# Mutating an antibody Fv against a DUF1415 domain-containing protein

A leucine set among aspartates marks this site on a DUF1415 domain-containing protein from Gammaproteobacteria. The binder is an antibody Fv. All structures and binding outcomes here are computed, and none has been measured.

Target: MEKTCPINQTRQWLEEVVIGLNLCPFARKPFTAGQVRFAVSDSRNVETLLGDLHEELDHMDRVSAEEVDTTLLIITDQLDDFLDYNDVLDLADGLLEQQGWEGTYQIASFHPAYQFADTTADDPENYTNRAPYPILHILREASLDKGLASYPNPEQIPERNIATLNGLNEAQWQALFGGLPGAHR

Starting design: VH: EVQLVESGGGLVQPGGSLRLSCATSGFTSTNSVTSWVRQPPGKALEWLGFIKISTSGVTTEYSASVKGRFSISRDNSQSILYLQMNTLRAEDSATYYCARKKQGRAGLSYWGQGTSVTVSS VL: DIVMTQSPSSLAVSAGEKVTMSCKSSQSSLSDLLLFLLLAWYQQKPGQSPKLLIYWGSKRDSGVPDRFTGSGSGTDFTLTINGVQAEDLAVYYCKQGVQLITFGGGTKLELK

Computed backbone of the complex, before any changes:
Amino acid sequence: MEKTCPINQTRQWLEEVVIGLNLCPFARKPFTAGQVRFAVSDSRNVETLLGDLHEELDHMDRVSAEEVDTTLLIITDQLDDFLDYNDVLDLADGLLEQQGWEGTYQIASFHPAYQFADTTADDPENYTNRAPYPILHILREASLDKGLASYPNPEQIPERNIATLNGLNEAQWQALFGGLPGAHR
Amino acid sequence: EVQLVESGGGLVQPGGSLRLSCATSGFTSTNSVTSWVRQPPGKALEWLGFIKISTSGVTTEYSASVKGRFSISRDNSQSILYLQMNTLRAEDSATYYCARKKQGRAGLSYWGQGTSVTVSS
Amino acid sequence: DIVMTQSPSSLAVSAGEKVTMSCKSSQSSLSDLLLFLLLAWYQQKPGQSPKLLIYWGSKRDSGVPDRFTGSGSGTDFTLTINGVQAEDLAVYYCKQGVQLITFGGGTKLELK
């Protein structure tokens, strides 16, 4: 119940929203191959969370991309405030720099109230990154480079995602995003 | 182009009040953390407090040196921030800056030019 | 409350010399990594607003020359200038925290 509920909610979101709307065209292959690791941090402070992140990065260093291509570190007990999450995201990037992982891994971000720079909270493009929980998404640079090298016109992905989100009717929107805090159309 | 511009400084007598403004421009997000920082002539920087505007609401925090006398607020458009200073004392004489955090930095990246406050009889 | 103590309060050096200045945090309850990640250095030239110089303890902000180096261990942090230039004459402040902020007392750098 405790940890399996956030993992199941996140897996469902990844399958139905991210993959189902093709918001990340590189997500389906590792998902169907069982190469996505779902991990939970029940930490209640930044120090412990950065420790959990460090452990997940160490784990990815020990295994191949065939075993774990990417990790979603799900944060269940803190960082409901998006600006507090952004402060932690900044520190997570600093951790990569200080530990020599810059260029090997990067951290992509998901948050229930996610907001891209230079947007307003209601802009539909923000929903590409609104997940049921705050998430630190650990990506392998090598896997990302491989996916981009074989994908035509990757620069058009943001525009297509906006069009996809704007094309949702009210019933679809409610089914996919209605459970998120502050969600509306 | 992102800008912060302070205004409202001047000469005021001890015990008086003054309201400083911080006009912000070039920001598209309504989410922000903006601090007020002062510097007496020839002295060190002193953090005074912040206003955080987020999806969780608006919160403020203050340093012990000004708590209870100063308050930070915003206008309805959230493009102007205020520092209300009450019960002013000679030691409040300083240049006052507003400064805002930039995402991707663990620090105050945007600074205004400052506005001068002199508390003197 | 956190106290950030900078030393010395002032330095006078010749152009081209190596300069080090110290910043010490009273905060000891956090890990060394987090304390360092929360540390930043600011430069303030006469008559100007402060400018972010270094963040994450050691990462130079955009446009900052590589003669500026931040380092630290535990609660003790150092800013080093390798080959001081005339344009480096300023007061240097350390700062800890992201939202709740504490500045040090500053170190004034002067040329002889």

Numbering runs sequentially along each chain. Binder residues are labelled heavy or light, and all others belong to the target. Each mutant is compared with the parent sequence, the best design so far.

## Light Ser29→Asp + light Gln99→Arg

Light Ser29 has no steady contact, while light Gln99 hydrogen-bonds to Asp84 and Asp87. Given both mutations, the Fv is predicted to bind better, and this mutant becomes the parent sequence.

Light Arg99 forms salt bridges with both aspartates and hydrogen-bonds to the Leu83 backbone, whereas light Asp29 only grazes Glu47. Charge pairing probably explains the gain, although neither mutation is tested alone.

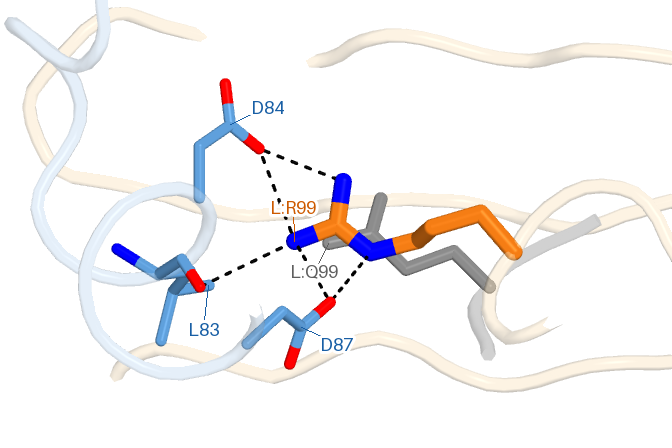
Light Gln99→Arg beside target Leu83, Asp84 and Asp87, with the old side chain gray, the new one orange and target residues blue. The close-ups each come from a single predicted structure, whose polar contacts are dashed; only those that persist from model to model count as bonds in the text.

## Heavy Lys52→Arg + heavy Ser54→Asn + light Leu30→Tyr

Heavy Lys52 pairs with Asp81 and Asp84, heavy Ser54 hydrogen-bonds to Asp81 and rests on Leu83, and light Leu30 brushes Glu47. This mutant is predicted to be a far worse binder.

It cannot be placed reliably on the target. All three replacements are larger, so crowding is possible, but no contacts are available to confirm it.

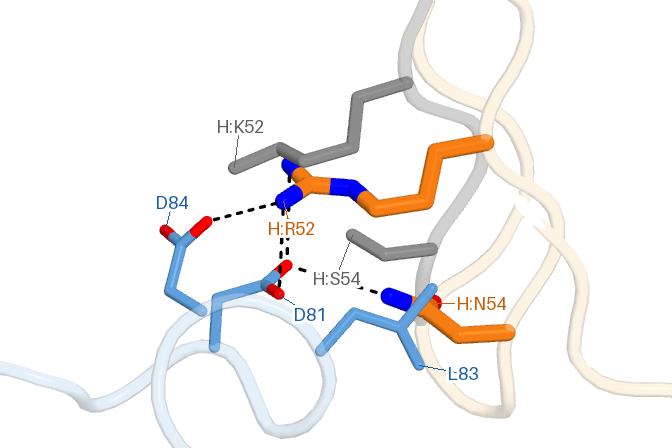
Heavy Lys52→Arg and Ser54→Asn near target Asp81, Leu83 and Asp84.

## Light Leu38→Phe + light Ser58→Asp

Light Leu38 lies against Leu91, and light Ser58 hydrogen-bonds to Gln98. Together these mutations seem to hurt predicted binding severely.

Again, no trustworthy complex emerges. The ring may fit poorly, or the acidic helix may repel the added carboxylate.

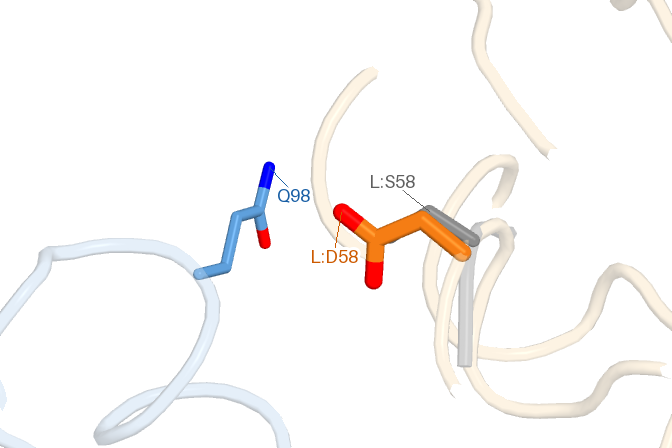
Light Ser58→Asp near target Gln98.

## Heavy Ser109→Asp + light Val98→Ser

Heavy Ser109 makes no lasting contact, and light Val98 skims Asp87 and Leu91. The pair leaves predicted binding about the same, so the parent sequence stays.

Heavy Asp109 remains unengaged, and light Ser98 skims Asp87. Asp90 loses its bonds to heavy Lys101 and Gly104 but gains one to the heavy Ala106 backbone, which may compensate.

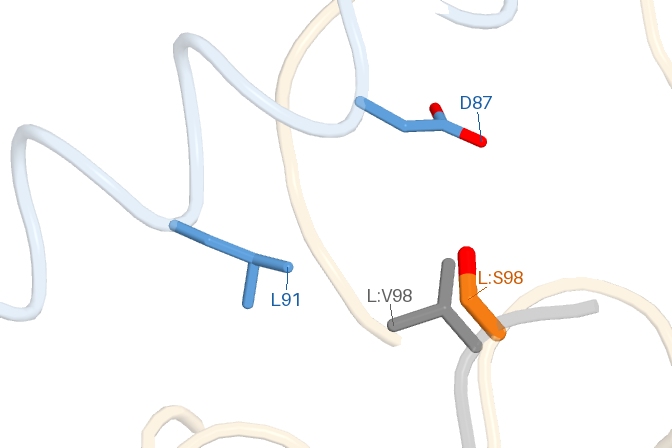
Light Val98→Ser near target Asp87 and Leu91.

## Heavy Ile53→Trp + heavy Gly104→Asn

Heavy Ile53 just reaches Leu83, and the heavy Gly104 backbone hydrogen-bonds to Asp90. With these mutations, computed affinity holds roughly steady, and neither is kept.

Heavy Trp53 adds no real packing, and heavy Asn104 preserves the backbone bond. The larger side chains apparently contribute little.

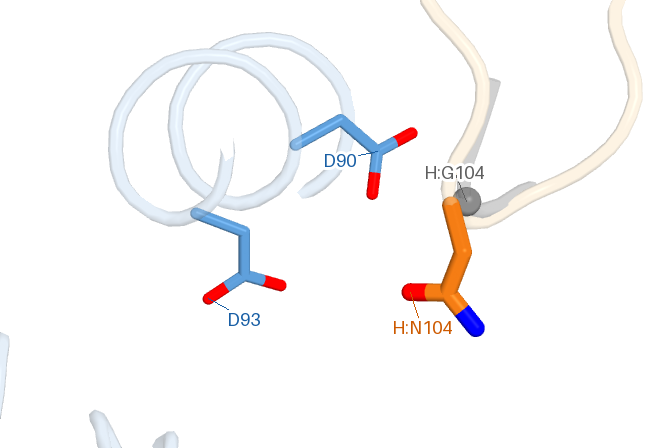
Heavy Gly104→Asn near target Asp90 and Asp93.

## Light Leu30→Ile + light Leu37→Glu

Light Leu30 brushes Glu47, while light Leu37 covers Gly94 and Leu95. With both replaced, the binder's hold is expected to loosen greatly.

Yet light Ile30 packs against Glu47, and light Glu37 contacts Leu91, Gly94 and Leu95, hydrogen-bonding to the Leu95 backbone. Burying a carboxylate on this nonpolar patch may cost more than the added contacts repay.

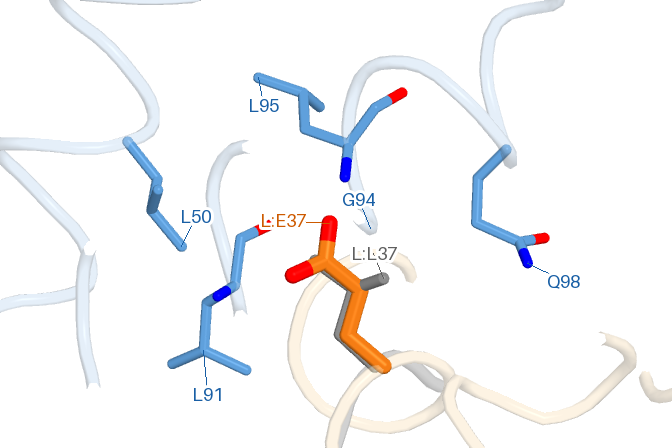
Light Leu37→Glu among target Leu50, Leu91, Gly94, Leu95 and Gln98.

## Light Asp29→Gly + light Leu30→Pro + light Leu37→Ile

Light Asp29 and Leu30 both graze Glu47, and light Leu37 sits on Gly94 and Leu95. Given these mutations, the Fv is predicted to bind far worse.

Light Gly29 loses contact, light Pro30 meets Glu47, and light Ile37 rests on Leu91, Gly94 and Leu95. These contacts do not explain the loss. Isoleucine is uncharged, so shape may also matter here, or the glycine and proline may distort the loop.

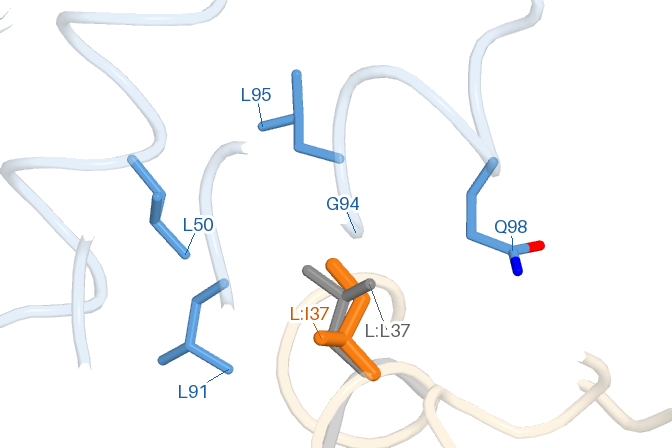
Light Leu37→Ile among target Leu50, Leu91, Gly94, Leu95 and Gln98.

## Heavy Gly104→Tyr + light Leu38→Trp + light Val98→Tyr

Heavy Gly104 bonds to Asp90, light Leu38 contacts Leu91, and light Val98 skims Asp87 and Leu91. The result is expected to be a much worse binder.

Heavy Tyr104 trades its bond for packing on Asn86 and Leu89, light Trp38 stays on Leu91, and light Tyr98 leans on Asp87. Light Arg99 loses its bond to the Leu83 backbone. Three new rings may overfill the interface.

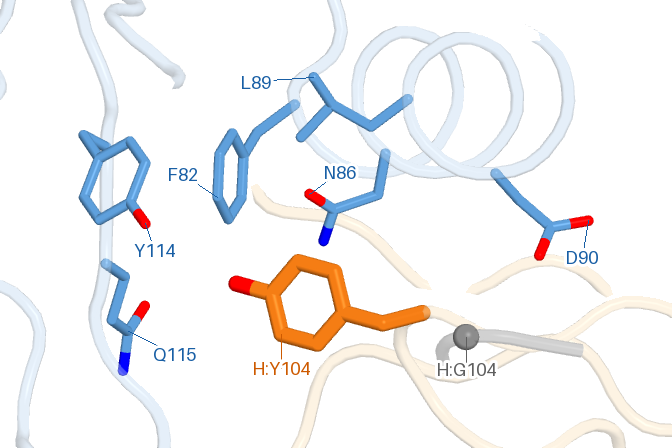
Heavy Gly104→Tyr near target Phe82, Asn86, Leu89, Asp90, Tyr114 and Gln115.

## Heavy Asn31→Ala + heavy Ser32→Arg

Heavy Asn31 rests on Leu83, which heavy Ser32 only brushes. This pair seems to hurt modelled binding.

The new residues make the same contacts, leaving the cause unclear. Alanine may cover the leucine less fully, and arginine finds no acidic partner.

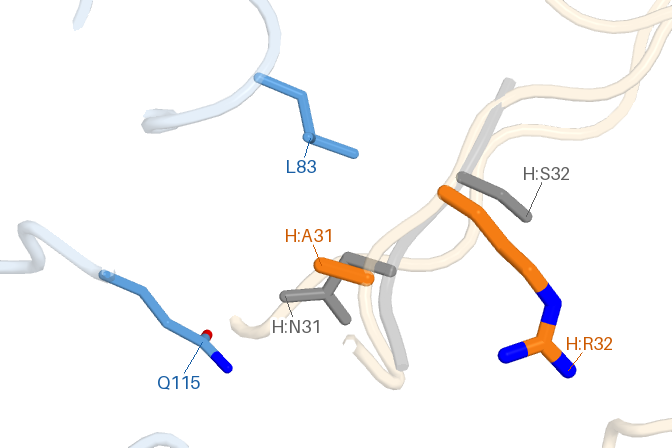
Heavy Asn31→Ala and Ser32→Arg near target Leu83 and Gln115.

## Heavy Thr28→Gln + light Ser31→Arg

Heavy Thr28 hydrogen-bonds to Asp118, and the light Ser31 backbone to Glu47. The mutations are predicted to make the Fv bind worse.

Both bonds give way to glancing contacts, heavy Gln28 with Gln115, Asp118 and Thr119, and light Arg31 with Glu47 and Gly51. The heavy Thr28 bond also disappears in mutants that show no decline, so the light-chain change is the likelier cause.

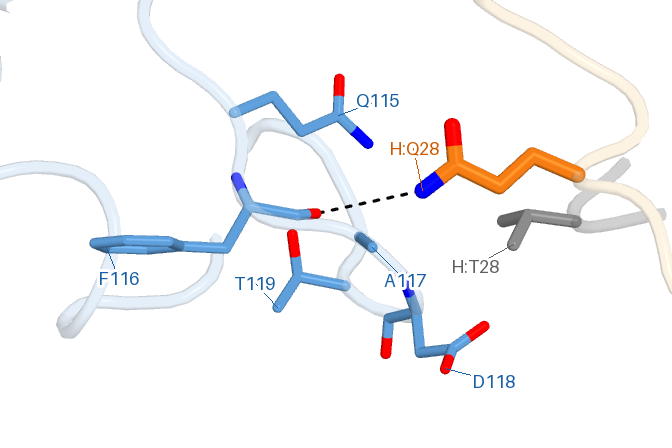
Heavy Thr28→Gln beside the target loop from Gln115 to Thr119.

## Heavy Gly104→Glu + heavy Ala106→Arg

Heavy Gly104 bonds to Asp90, and heavy Ala106 just reaches Leu91. After both mutations, computed affinity holds about steady, and the parent sequence is retained.

Heavy Glu104 disengages, heavy Arg106 only grazes Asp90, and heavy Lys101 loses its salt bridge there. New contacts elsewhere, including a hydrogen bond from heavy Ser29 to Gln115, may offset these losses.

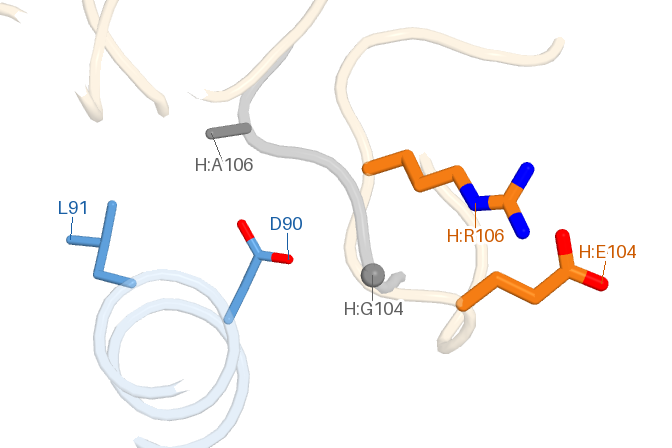
Heavy Gly104→Glu and Ala106→Arg near target Asp90 and Leu91.

## Light Ser31→Thr + light Ser58→Ala + light Arg99→Tyr

Light Ser31 and Ser58 hydrogen-bond to Glu47 and Gln98 respectively, while light Arg99 bridges Asp84 and Asp87. With all three replaced, the hold is expected to loosen sharply.

Light Thr31 and Ala58 make no steady contact, and several bonds to Asp90 vanish. Light Tyr99 now lies by Val46 and Glu47, suggesting that the Fv shifts once these polar anchors are gone.

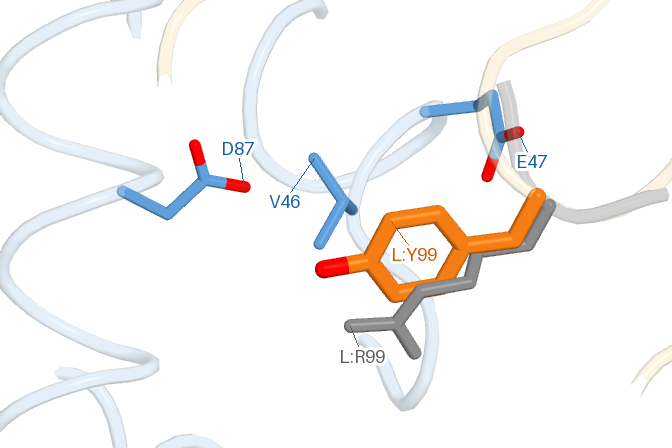
Light Arg99→Tyr with target Val46, Glu47 and Asp87, the old binder overlaid on the new pose.

## Heavy Ser32→Gln + heavy Lys52→Asp + heavy Ser54→Trp

Heavy Ser32 brushes Leu83, heavy Lys52 pairs with Asp81 and Asp84, and heavy Ser54 contacts Asp81 and Leu83. Given these mutations, the Fv is expected to bind far worse.

Heavy Gln32 disengages, heavy Asp52 lies on Leu83, and heavy Trp54 spreads over Phe82, Leu83 and Gln115. The salt bridges disappear, as do the Asp81 hydrogen bonds from heavy Ser54 and Ser56. The extra packing probably cannot replace this network.

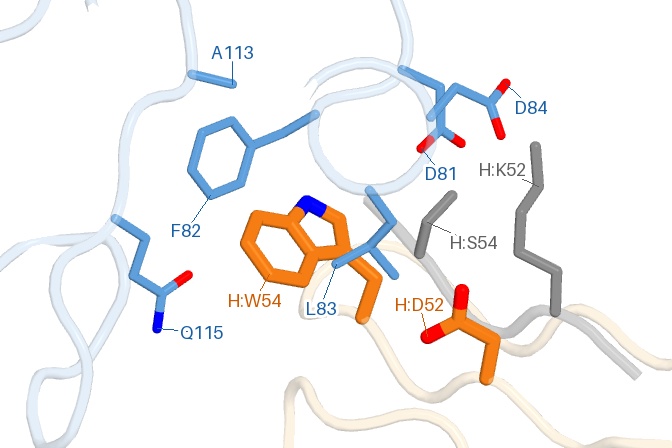
Heavy Ser54→Trp and Lys52→Asp near target Asp81 to Asp84, Ala113 and Gln115.

## Heavy Asn31→Leu + heavy Thr55→Asp + heavy Gln103→Glu

Heavy Asn31 rests on Leu83, heavy Thr55 has no steady contact, and heavy Gln103 skims Asn86 and Asp90. This mutant is predicted to be a better binder and becomes the parent sequence.

Heavy Leu31 covers Leu83 and Gln115, and heavy Glu103 hydrogen-bonds to Asn86. Heavy Asp55 bonds to the Phe82 backbone and packs against Phe82 and Ala113. Together these gains plausibly outweigh its closeness to the like-charged Asp81.

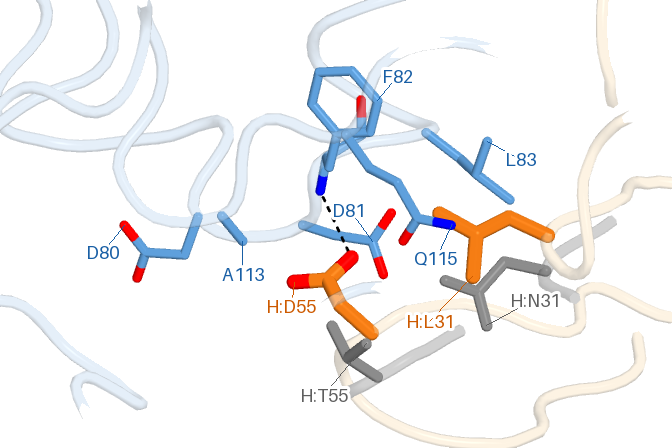
Heavy Asn31→Leu and Thr55→Asp near target Asp80 to Leu83, Ala113 and Gln115.

## The resulting design

The best design carries light Ser29→Asp + light Gln99→Arg + heavy Asn31→Leu + heavy Thr55→Asp + heavy Gln103→Glu. It is predicted to bind far better than the start, with a confidently modelled interface.

Final design: VH: EVQLVESGGGLVQPGGSLRLSCATSGFTSTLSVTSWVRQPPGKALEWLGFIKISDSGVTTEYSASVKGRFSISRDNSQSILYLQMNTLRAEDSATYYCARKKEGRAGLSYWGQGTSVTVSS VL: DIVMTQSPSSLAVSAGEKVTMSCKSSQSDLSDLLLFLLLAWYQQKPGQSPKLLIYWGSKRDSGVPDRFTGSGSGTDFTLTINGVQAEDLAVYYCKQGVRLITFGGGTKLELK

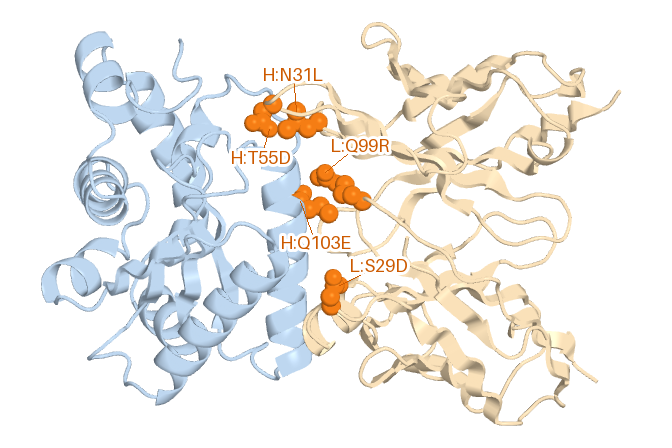
The final complex, with the target pale blue, the binder pale orange and side chains differing from the start as orange spheres.

## What this target wants

The predictions favor positive side chains placed to pair with the aspartates: heavy Lys52 at Asp81 and Asp84, light Arg99 at Asp84 and Asp87, and heavy Lys101 at Asp87 and Asp90. They also favor leucine at heavy 31, over Leu83, and at light 33, 37 and 38, along the stretch from Leu91 to Leu95.

Small serines suit heavy 54 and 56 at Asp81, light 31 at Glu47, and light 58 at Gln98. Acidic side chains appear acceptable where they find hydrogen-bond donors, as heavy Asp55 and Glu103 do.

The predictions disfavor aromatics at light 38, replacing light Leu30 or Leu37, disturbing heavy Lys52 and Ser54, and adding arginines that lack a partner in place of small anchoring residues. Because mutations come in groups, each preference remains an inference.